Researcher: The starting design is a nanobody against a rhamnosyl transferase from Paenibacillus, with each chain numbered sequentially rather than by an antibody scheme.

Target: MSKRIVIESNFNTFGFSPHRLTRPWLENRIQIFREFTLKSLLVQTNQDFMAIFKVVPETEKMINEILAKYPRLPKNIMFVTHQEGMERIKTYAGSCENLYLVRMESDDMYHKSYIQQLHDHRPKPGTLVLINQNGYAYDSIHGEMVPMFRKSPPYYVFLYKTSEFTSGYRIKLPGRATHGNVIELPHEILTPRNFVEVIHRYNSIPRTLPVRGRLSKEEQKKVLKEFMG

Starting nanobody: QVQLVESGGGLVQAGGSLRLSCAASGFDFYDSEMAWYRQAPGKQRELVAAIDDDGDTFYADFVKGRFTISRGNAKNTVYLQMNSLSVEDTAVYYCATSIEIGGDEEIYYWGQGTQVTVSS

Here is the predicted structure of the unmutated complex.
């Protein structure tokens, strides 16, 4: 069964705060993206995926100006509007039967083996979503890390038939909630610790990690190498 | 199902303080963006303050340092500390959240509101 893997991220498309439309915010968030998310994508042992980071059309020019200050992104990683993103996905998916649509935050990381795990995956009949419940929380300001478990986390993959996705079909969560209800869909759990949720210098508040369960510095270095190279 | 329940409103003298609370349930509060809006009689609903899941805060210009938004993730509660209140702050205050659905759709949920009345 042929498949394509697409990572889709909402970079500045949602939220209440108008800060997400301003240059200072965008500069800070692009630095964070490059420091964590980009590194985790560059170290993937399998590069057969496309990653789109969706931007509000009104900010597209500004974001491109900011990105131009840095080395060019690989061809498979891009910042685009929703409209351009959908066209890119249609082209990339082509005639492949299956499309895995991976949710990712622009400040978090996936394990270097994650894309390979998705390529190797063979779904049970009826599975609509793959859920990553195990990972780490990383305080990059203070150099602390703990294992993390989330029963219904924002770290999941929707499994589509490509023809249905390109015709406009989208998986809907039960009720009116989003990732908080993903566990209620027909699903499979990916058990490896596949994600790192990052606390960084532009988180302005009080997400301190619990003291109990903190990894040693040696353990932390090993984990970070597996997510960032 | 998503529920947002505001409390802490009431009648207060100008210059006084109130602390509003919003108890949230039916969604993953930890990953949510929360906001306070207000609507005075005859006016459009306007953003007062917002706080995202990373703790980044926003305040409308009229707040002028008088209000503080905060969140208690262990209690699934967002707060608005309101100091130095004036008659212009009289409004119904609403708690709101924004929830992403399916990667590209966002739904907004609102509480029923709590009345804040500032007397001169």
């Amino acid at each position: 069964m042929s498949k394509r893997i697409v990572i889709e991220s909402n970079f500045n498309t949602f939220g209440f705060s108008p800060h997400r439309l301003t240059r200072p915010w965008l500069e800070n968030r692009i630095q964070i993206f490059r420091e964590f998310t980009l590194k985790s994508l560059l170290v993937q042992t399998n590069q057969d995926f496309m990653a789109i980071f969706k931007v509000v059309p009104e900010t597209e020019k500004m974001i491109n100006e900011i990105l131009a200050k840095y080395p060019r992104l690989p061809k498979n990683i891009m910042f685009v509007t929703h409209q351009e993103g959908m066209e890119r996905i249609k082209t990339y998916a082509g005639s492949c039967e299956n499309l895995y649509l991976v949710r990712m935050e622009s400040d978090d990381m996936y394990h270097k083996s994650y894309i390979q795990q998705l390529h190797d995956h063979r779904p049970k009949p009826g599975t609509l979503v793959l859920i990553n419940q195990n990972g780490y929380a990383y305080d990059s300001i203070h150099g602390e890390m703990v294992p993390m478990f989330r029963k219904s986390p924002p770290y999941y993959v929707f499994l589509y038939k490509t023809s249905e996705f390109t015709s406009g079909y989208r998986i809907k969560l039960p009720g009116r909630a989003t990732h908080g209800n993903v566990i209620e869909l027909p699903h499979e759990i990916l058990t490896p610790r596949n994600f790192v949720e990052v606390i960084h210098r532009y988180n302005s508040i009080p997400r301190t990690l619990p003291v109990r369960g903190r990894l040693s510095k040696e353990e932390q270095k090993k984990v970070l190498k597996e997510f960032m190279g | 199902q998503v529920q947002l329940v505001e409390s802490g409103g009431g009648l207060v003298q100008a210059g006084g303080s109130l602390r509003l609370s919003c108890a949230a349930s039916g969604f993953d509060f930890y990953d949510s963006e929360m906001a306070w809006y207000r609507q005075a009689p005859g006016k459009q609903r306007e953003l007062v303050a917002a706080i995202d899941d990373d703790g980044d805060t926003f305040y409308a210009d009229f707040v002028k340092g008088r209000f503080t938004i905060s969140r208690g993730n262990a209690k699934n509660t967002v707060y608005l500390q309101m100091n130095s209140l004036s008659v212009e702050d009289t409004a119904v205050y609403y708690c709101a959240t924004s929830i992403e659905i399916g990667g590209d759709e966002e739904i907004y949920y609102w509480g029923q509101g709590t009345q804040v009345t500032v007397s001169s």

How does it sit?

Modeller: The structures are modelled, so every effect on binding is a prediction, not a measurement. Nanobody E33, A35, Y37, A96, S98 and Y108 surround target F16. CDR3 reaches target N10, K54 and R103, CDR1 meets target R150 and H179, and CDR2 lies against target P18 and S204. This design is our first reference.

Researcher: What does E100->D/I101->Q do in CDR3?

Modeller: Predicted binding is weaker. E100 forms a salt bridge with target R103, hydrogen-bonds to target N10 and rests on target F14, while I101 only grazes the target. The mutant has no reliable pose, but the shorter aspartate may fall short of those partners.

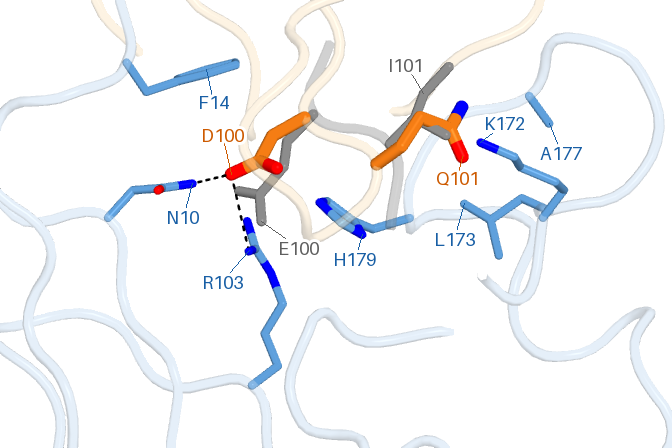
E100->D/I101->Q, with old side chains gray, new ones orange and target residues, including N10, F14 and R103, blue. Each close-up shows one of several predicted models, with close polar atoms joined by dashes; the discussion ignores those that don't recur across predictions.

Researcher: And Y30->H in CDR1?

Modeller: It is predicted to bind worse. The tyrosine hydrogen-bonds to target E197 and R207. Histidine may lack the reach, though this mutant cannot be placed with confidence.

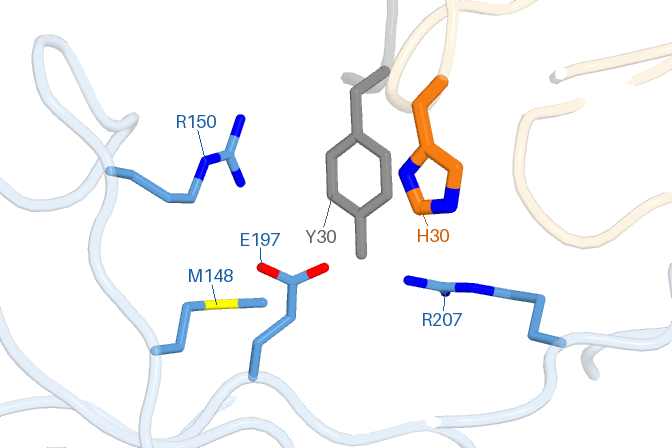
Y30->H near target E197 and R207.

Researcher: What about G55->I/F58->Y in CDR2?

Modeller: The pair is inferior by the score. The G55 backbone bonds to target S204, and F58 lies against target S17, P18 and H19. No dependable pose emerges to show which change is responsible.

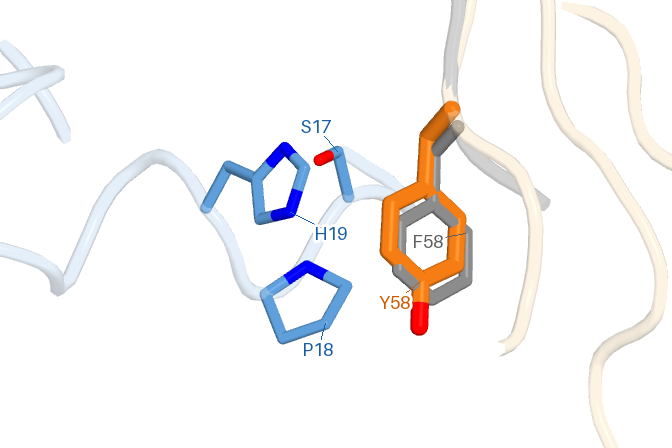
F58->Y beside target S17, P18 and H19.

Researcher: How does G102->M in CDR3 fare?

Modeller: Predicted affinity increases greatly, and this mutant becomes the reference. Glycine hardly meets the target, whereas methionine nestles among target E8, L101, V102, R103 and F158. Filling that partly hydrophobic space with a flexible, nonpolar side chain probably outweighs losing the bonds from binder Y30 to target R207 and binder D31 to target R150.

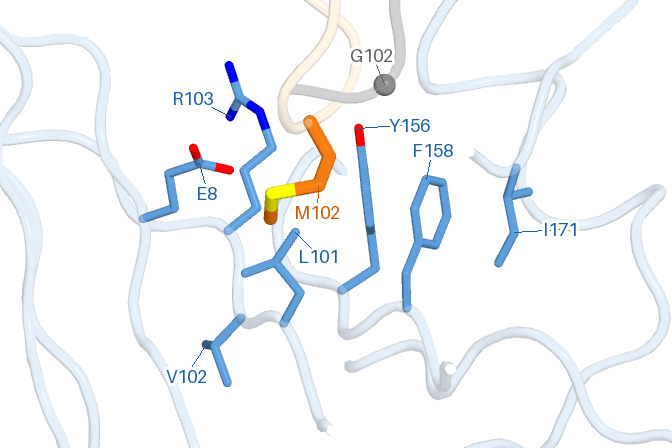
G102->M among target E8, L101, V102, R103 and F158.

Researcher: What follows from D31->G/F58->R, in CDR1 and CDR2?

Modeller: Predicted affinity decreases. G31 removes a like-charge pairing with target E197 and makes a backbone bond to target T178. R58 touches target S17 and P18, where phenylalanine covered P18 and H19. The whole pose also shifts, obscuring the cause.

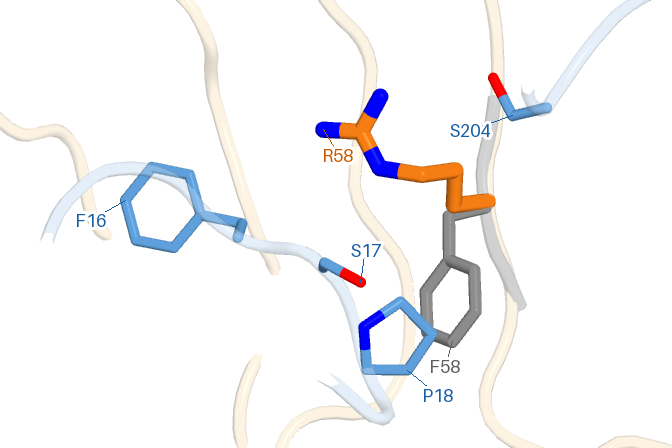
F58->R near target S17 and P18, with the old binder laid onto the new pose.

Researcher: And D52->K/S98->E, in CDR2 and CDR3?

Modeller: This mutant is predicted to bind better and is the new reference. E98 keeps serine's contact with target F16, adds target F14 and hydrogen-bonds to the backbone of target G15, a bond binder E106 gives up. K52 just brushes target S204, where aspartate had no steady partner. Either change could supply the gain.

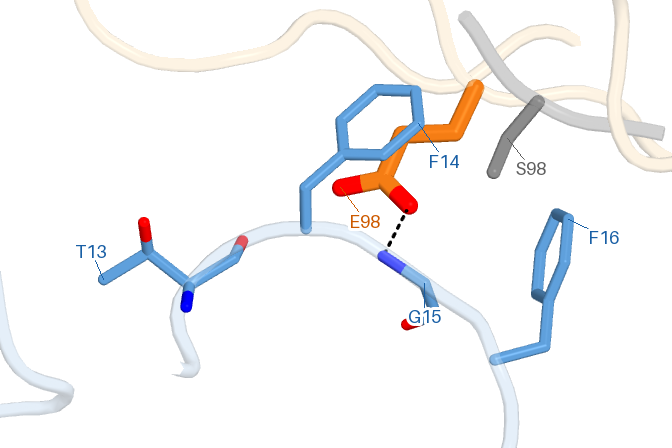
S98->E beside target F14, G15 and F16.

Researcher: What of D28->S/Y108->K, in CDR1 and CDR3?

Modeller: Predicted binding is stronger, so both changes enter the reference. D28 leaned on target R176; S28 sits against target A177 and bonds backbone to backbone with target G175. Binder Y30 and D31 gain hydrogen bonds to target N181 and T178, respectively, suggesting that CDR1 settles better onto this loop. K108 touches target F16 as tyrosine did, and its share cannot be separated.

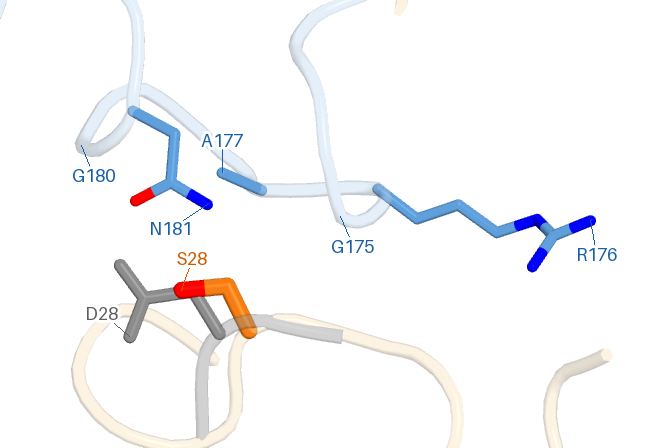
D28->S near target G175, R176 and A177.

Researcher: How about E33->H in CDR1?

Modeller: By the score, it is inferior. Glutamate contacts target G15 and F16 and hydrogen-bonds to the latter's backbone. Histidine touches target F14 and F16 but lacks that bond, a likely cost.

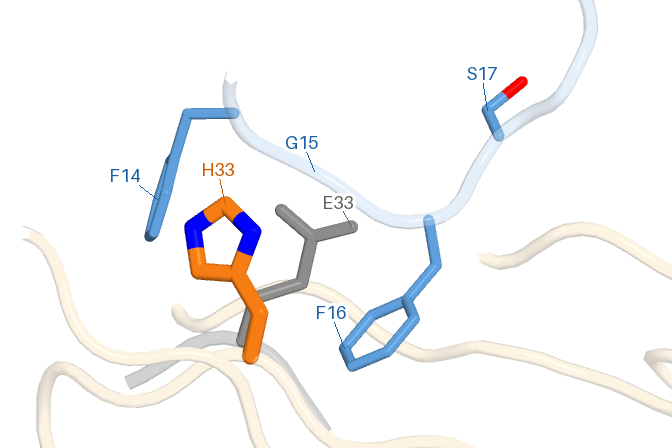
E33->H beside target F14, G15 and F16.

Researcher: And M34->G/G103->L, in CDR1 and CDR3?

Modeller: Predicted binding is much weaker. Leucine reaches target M86, I89, L101 and F165, but glycine's backbone bonds to target E8 and R170 disappear, as do bonds from binder S28 and Y30. Position 34 only skims target F16 either way, though removing a side chain that usually points inward could loosen the nanobody's fold. Either change may be responsible.

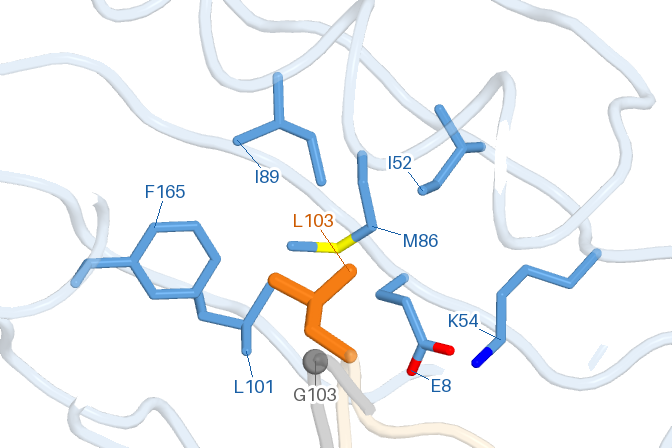
G103->L among target E8, M86, I89, L101 and F165.

Researcher: What does T97->H do at the base of CDR3?

Modeller: Predicted affinity decreases sharply. Threonine grazes target F16, and histidine grazes target F16 and T178, which explains little. Binder S28, Y30 and D31 all lose contacts, so the bulkier ring may disturb CDR1.

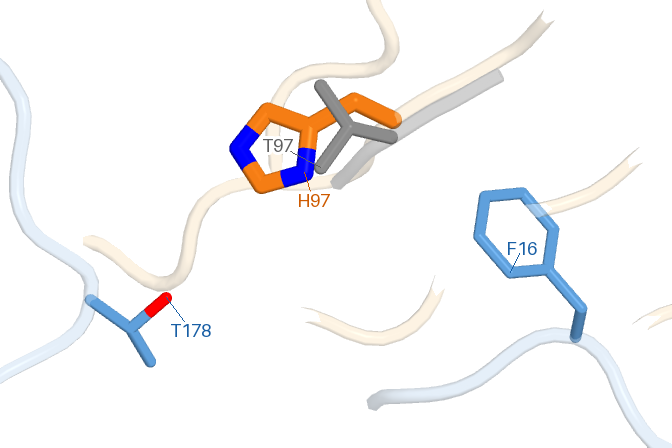
T97->H near target F16 and T178.

Researcher: What about S28->N/E106->Y, in CDR1 and CDR3?

Modeller: It is predicted to bind far worse. In the reference, S28 fits against target G175 and A177, and E106 against target T13 and F14. Either larger residue might crowd its site, but there is no trustworthy pose to confirm that.

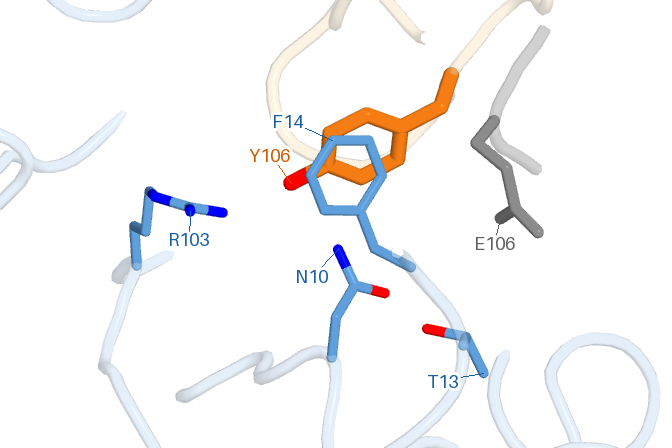
E106->Y near target T13 and F14.

Researcher: And S28->T/Y30->S in CDR1?

Modeller: Predicted binding is about the same, and the reference stays. T28 keeps contact with target A177 and trades the bond to target G175 for one to target N181. That may offset S30 giving up tyrosine's bonds to target G180 and N181.

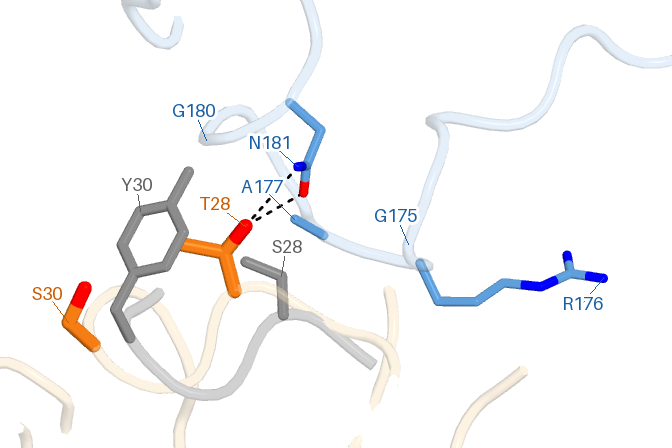
S28->T/Y30->S beside target G175, A177, G180 and N181.

Researcher: How does F58->Y/E98->A compare?

Modeller: It is roughly level by the score and is not kept. Y58 covers the same target residues as phenylalanine. A98 still touches target F14 and F16, and binder E106 takes over the bond to the backbone of target G15, perhaps compensating for the missing glutamate.

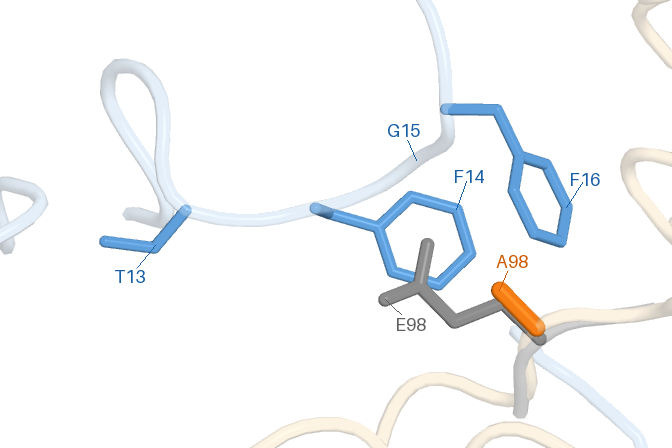
E98->A beside target F14, G15 and F16.

Researcher: And E98->H?

Modeller: That mutant is predicted to bind worse. Histidine lies on target F14, G15 and F16 without the backbone bond, and no neighbour replaces it. Binder K108 also leaves target F16, and binder D31 leaves target T178, so the ring may crowd the site.

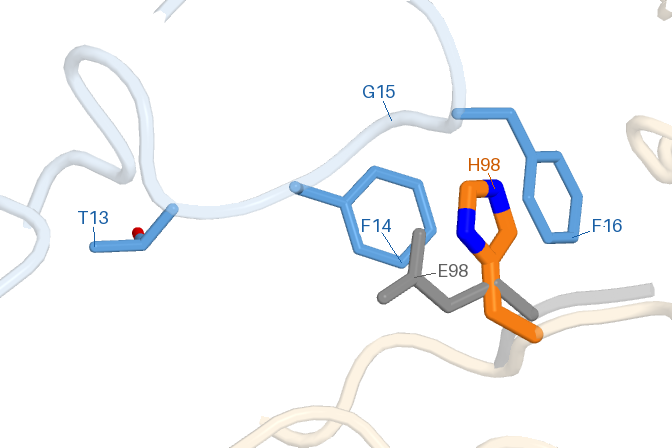
E98->H beside target F14, G15 and F16.

Researcher: What happens with E106->S?

Modeller: Predicted affinity is essentially unchanged, and E106 stays. Serine retains contact with target F14 but not T13, suggesting that neither length nor charge is essential here.

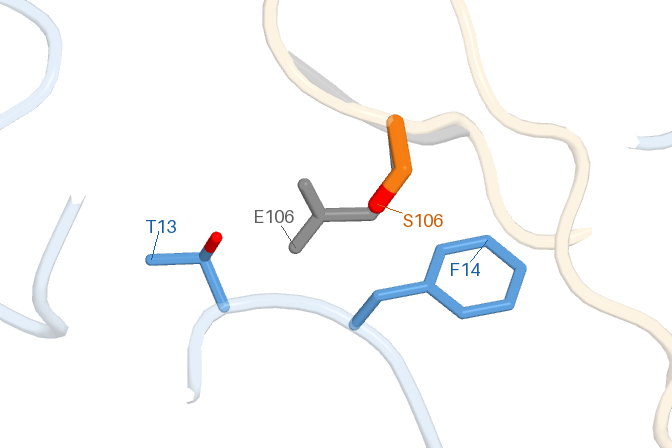
E106->S near target T13 and F14.

Researcher: And F58->Y alone?

Modeller: It is predicted to bind about as well, so F58 remains. Both rings rest on target S17, P18 and H19. This points to G55->I as the problem in their earlier pairing, although the reference has since changed.

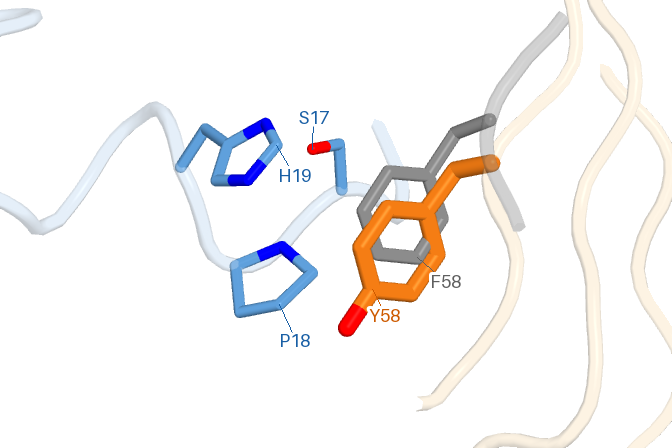
F58->Y against target S17, P18 and H19.

Researcher: Which design is best overall?

Modeller: The one carrying D28->S/D52->K/S98->E/G102->M/Y108->K. It is predicted to bind far better than the start, with a confidently modelled interface.

Final nanobody: QVQLVESGGGLVQAGGSLRLSCAASGFSFYDSEMAWYRQAPGKQRELVAAIKDDGDTFYADFVKGRFTISRGNAKNTVYLQMNSLSVEDTAVYYCATEIEIMGDEEIKYWGQGTQVTVSS

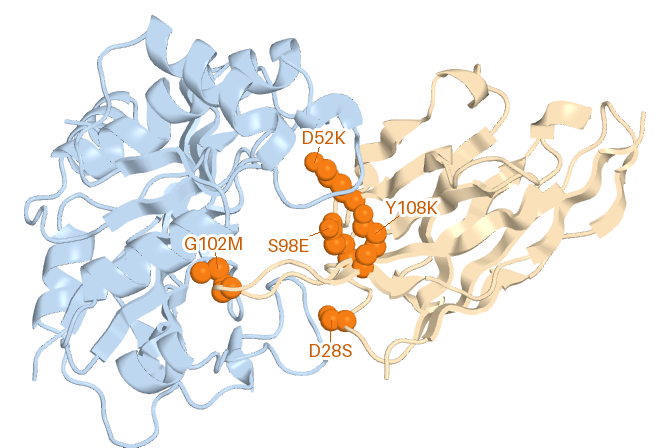
The final complex, with the target pale blue, the binder pale orange and side chains that differ from the start as orange spheres.

Researcher: What does this target want from a binder?

Modeller: Most clearly, the predictions favor methionine at binder 102, filling the space by target L101, R103 and F158. They also favor enclosing target F16, with binder E33 bonding to its backbone, and an aromatic ring at binder 58 over target P18. Paired changes suggest, less firmly, keeping binder E100 for target R103, binder G103 for its backbone bonds, and serine or threonine at binder 28 against target A177.

On the binder, position 98 appears to accept glutamate or alanine, and 106 glutamate or serine. The predictions disfavor histidine at 33, 97 or 98, and at 30 in the starting design. Bulky residues at 55, 103 or 106 and glycine at 34 are suspect, though each appears only alongside another change.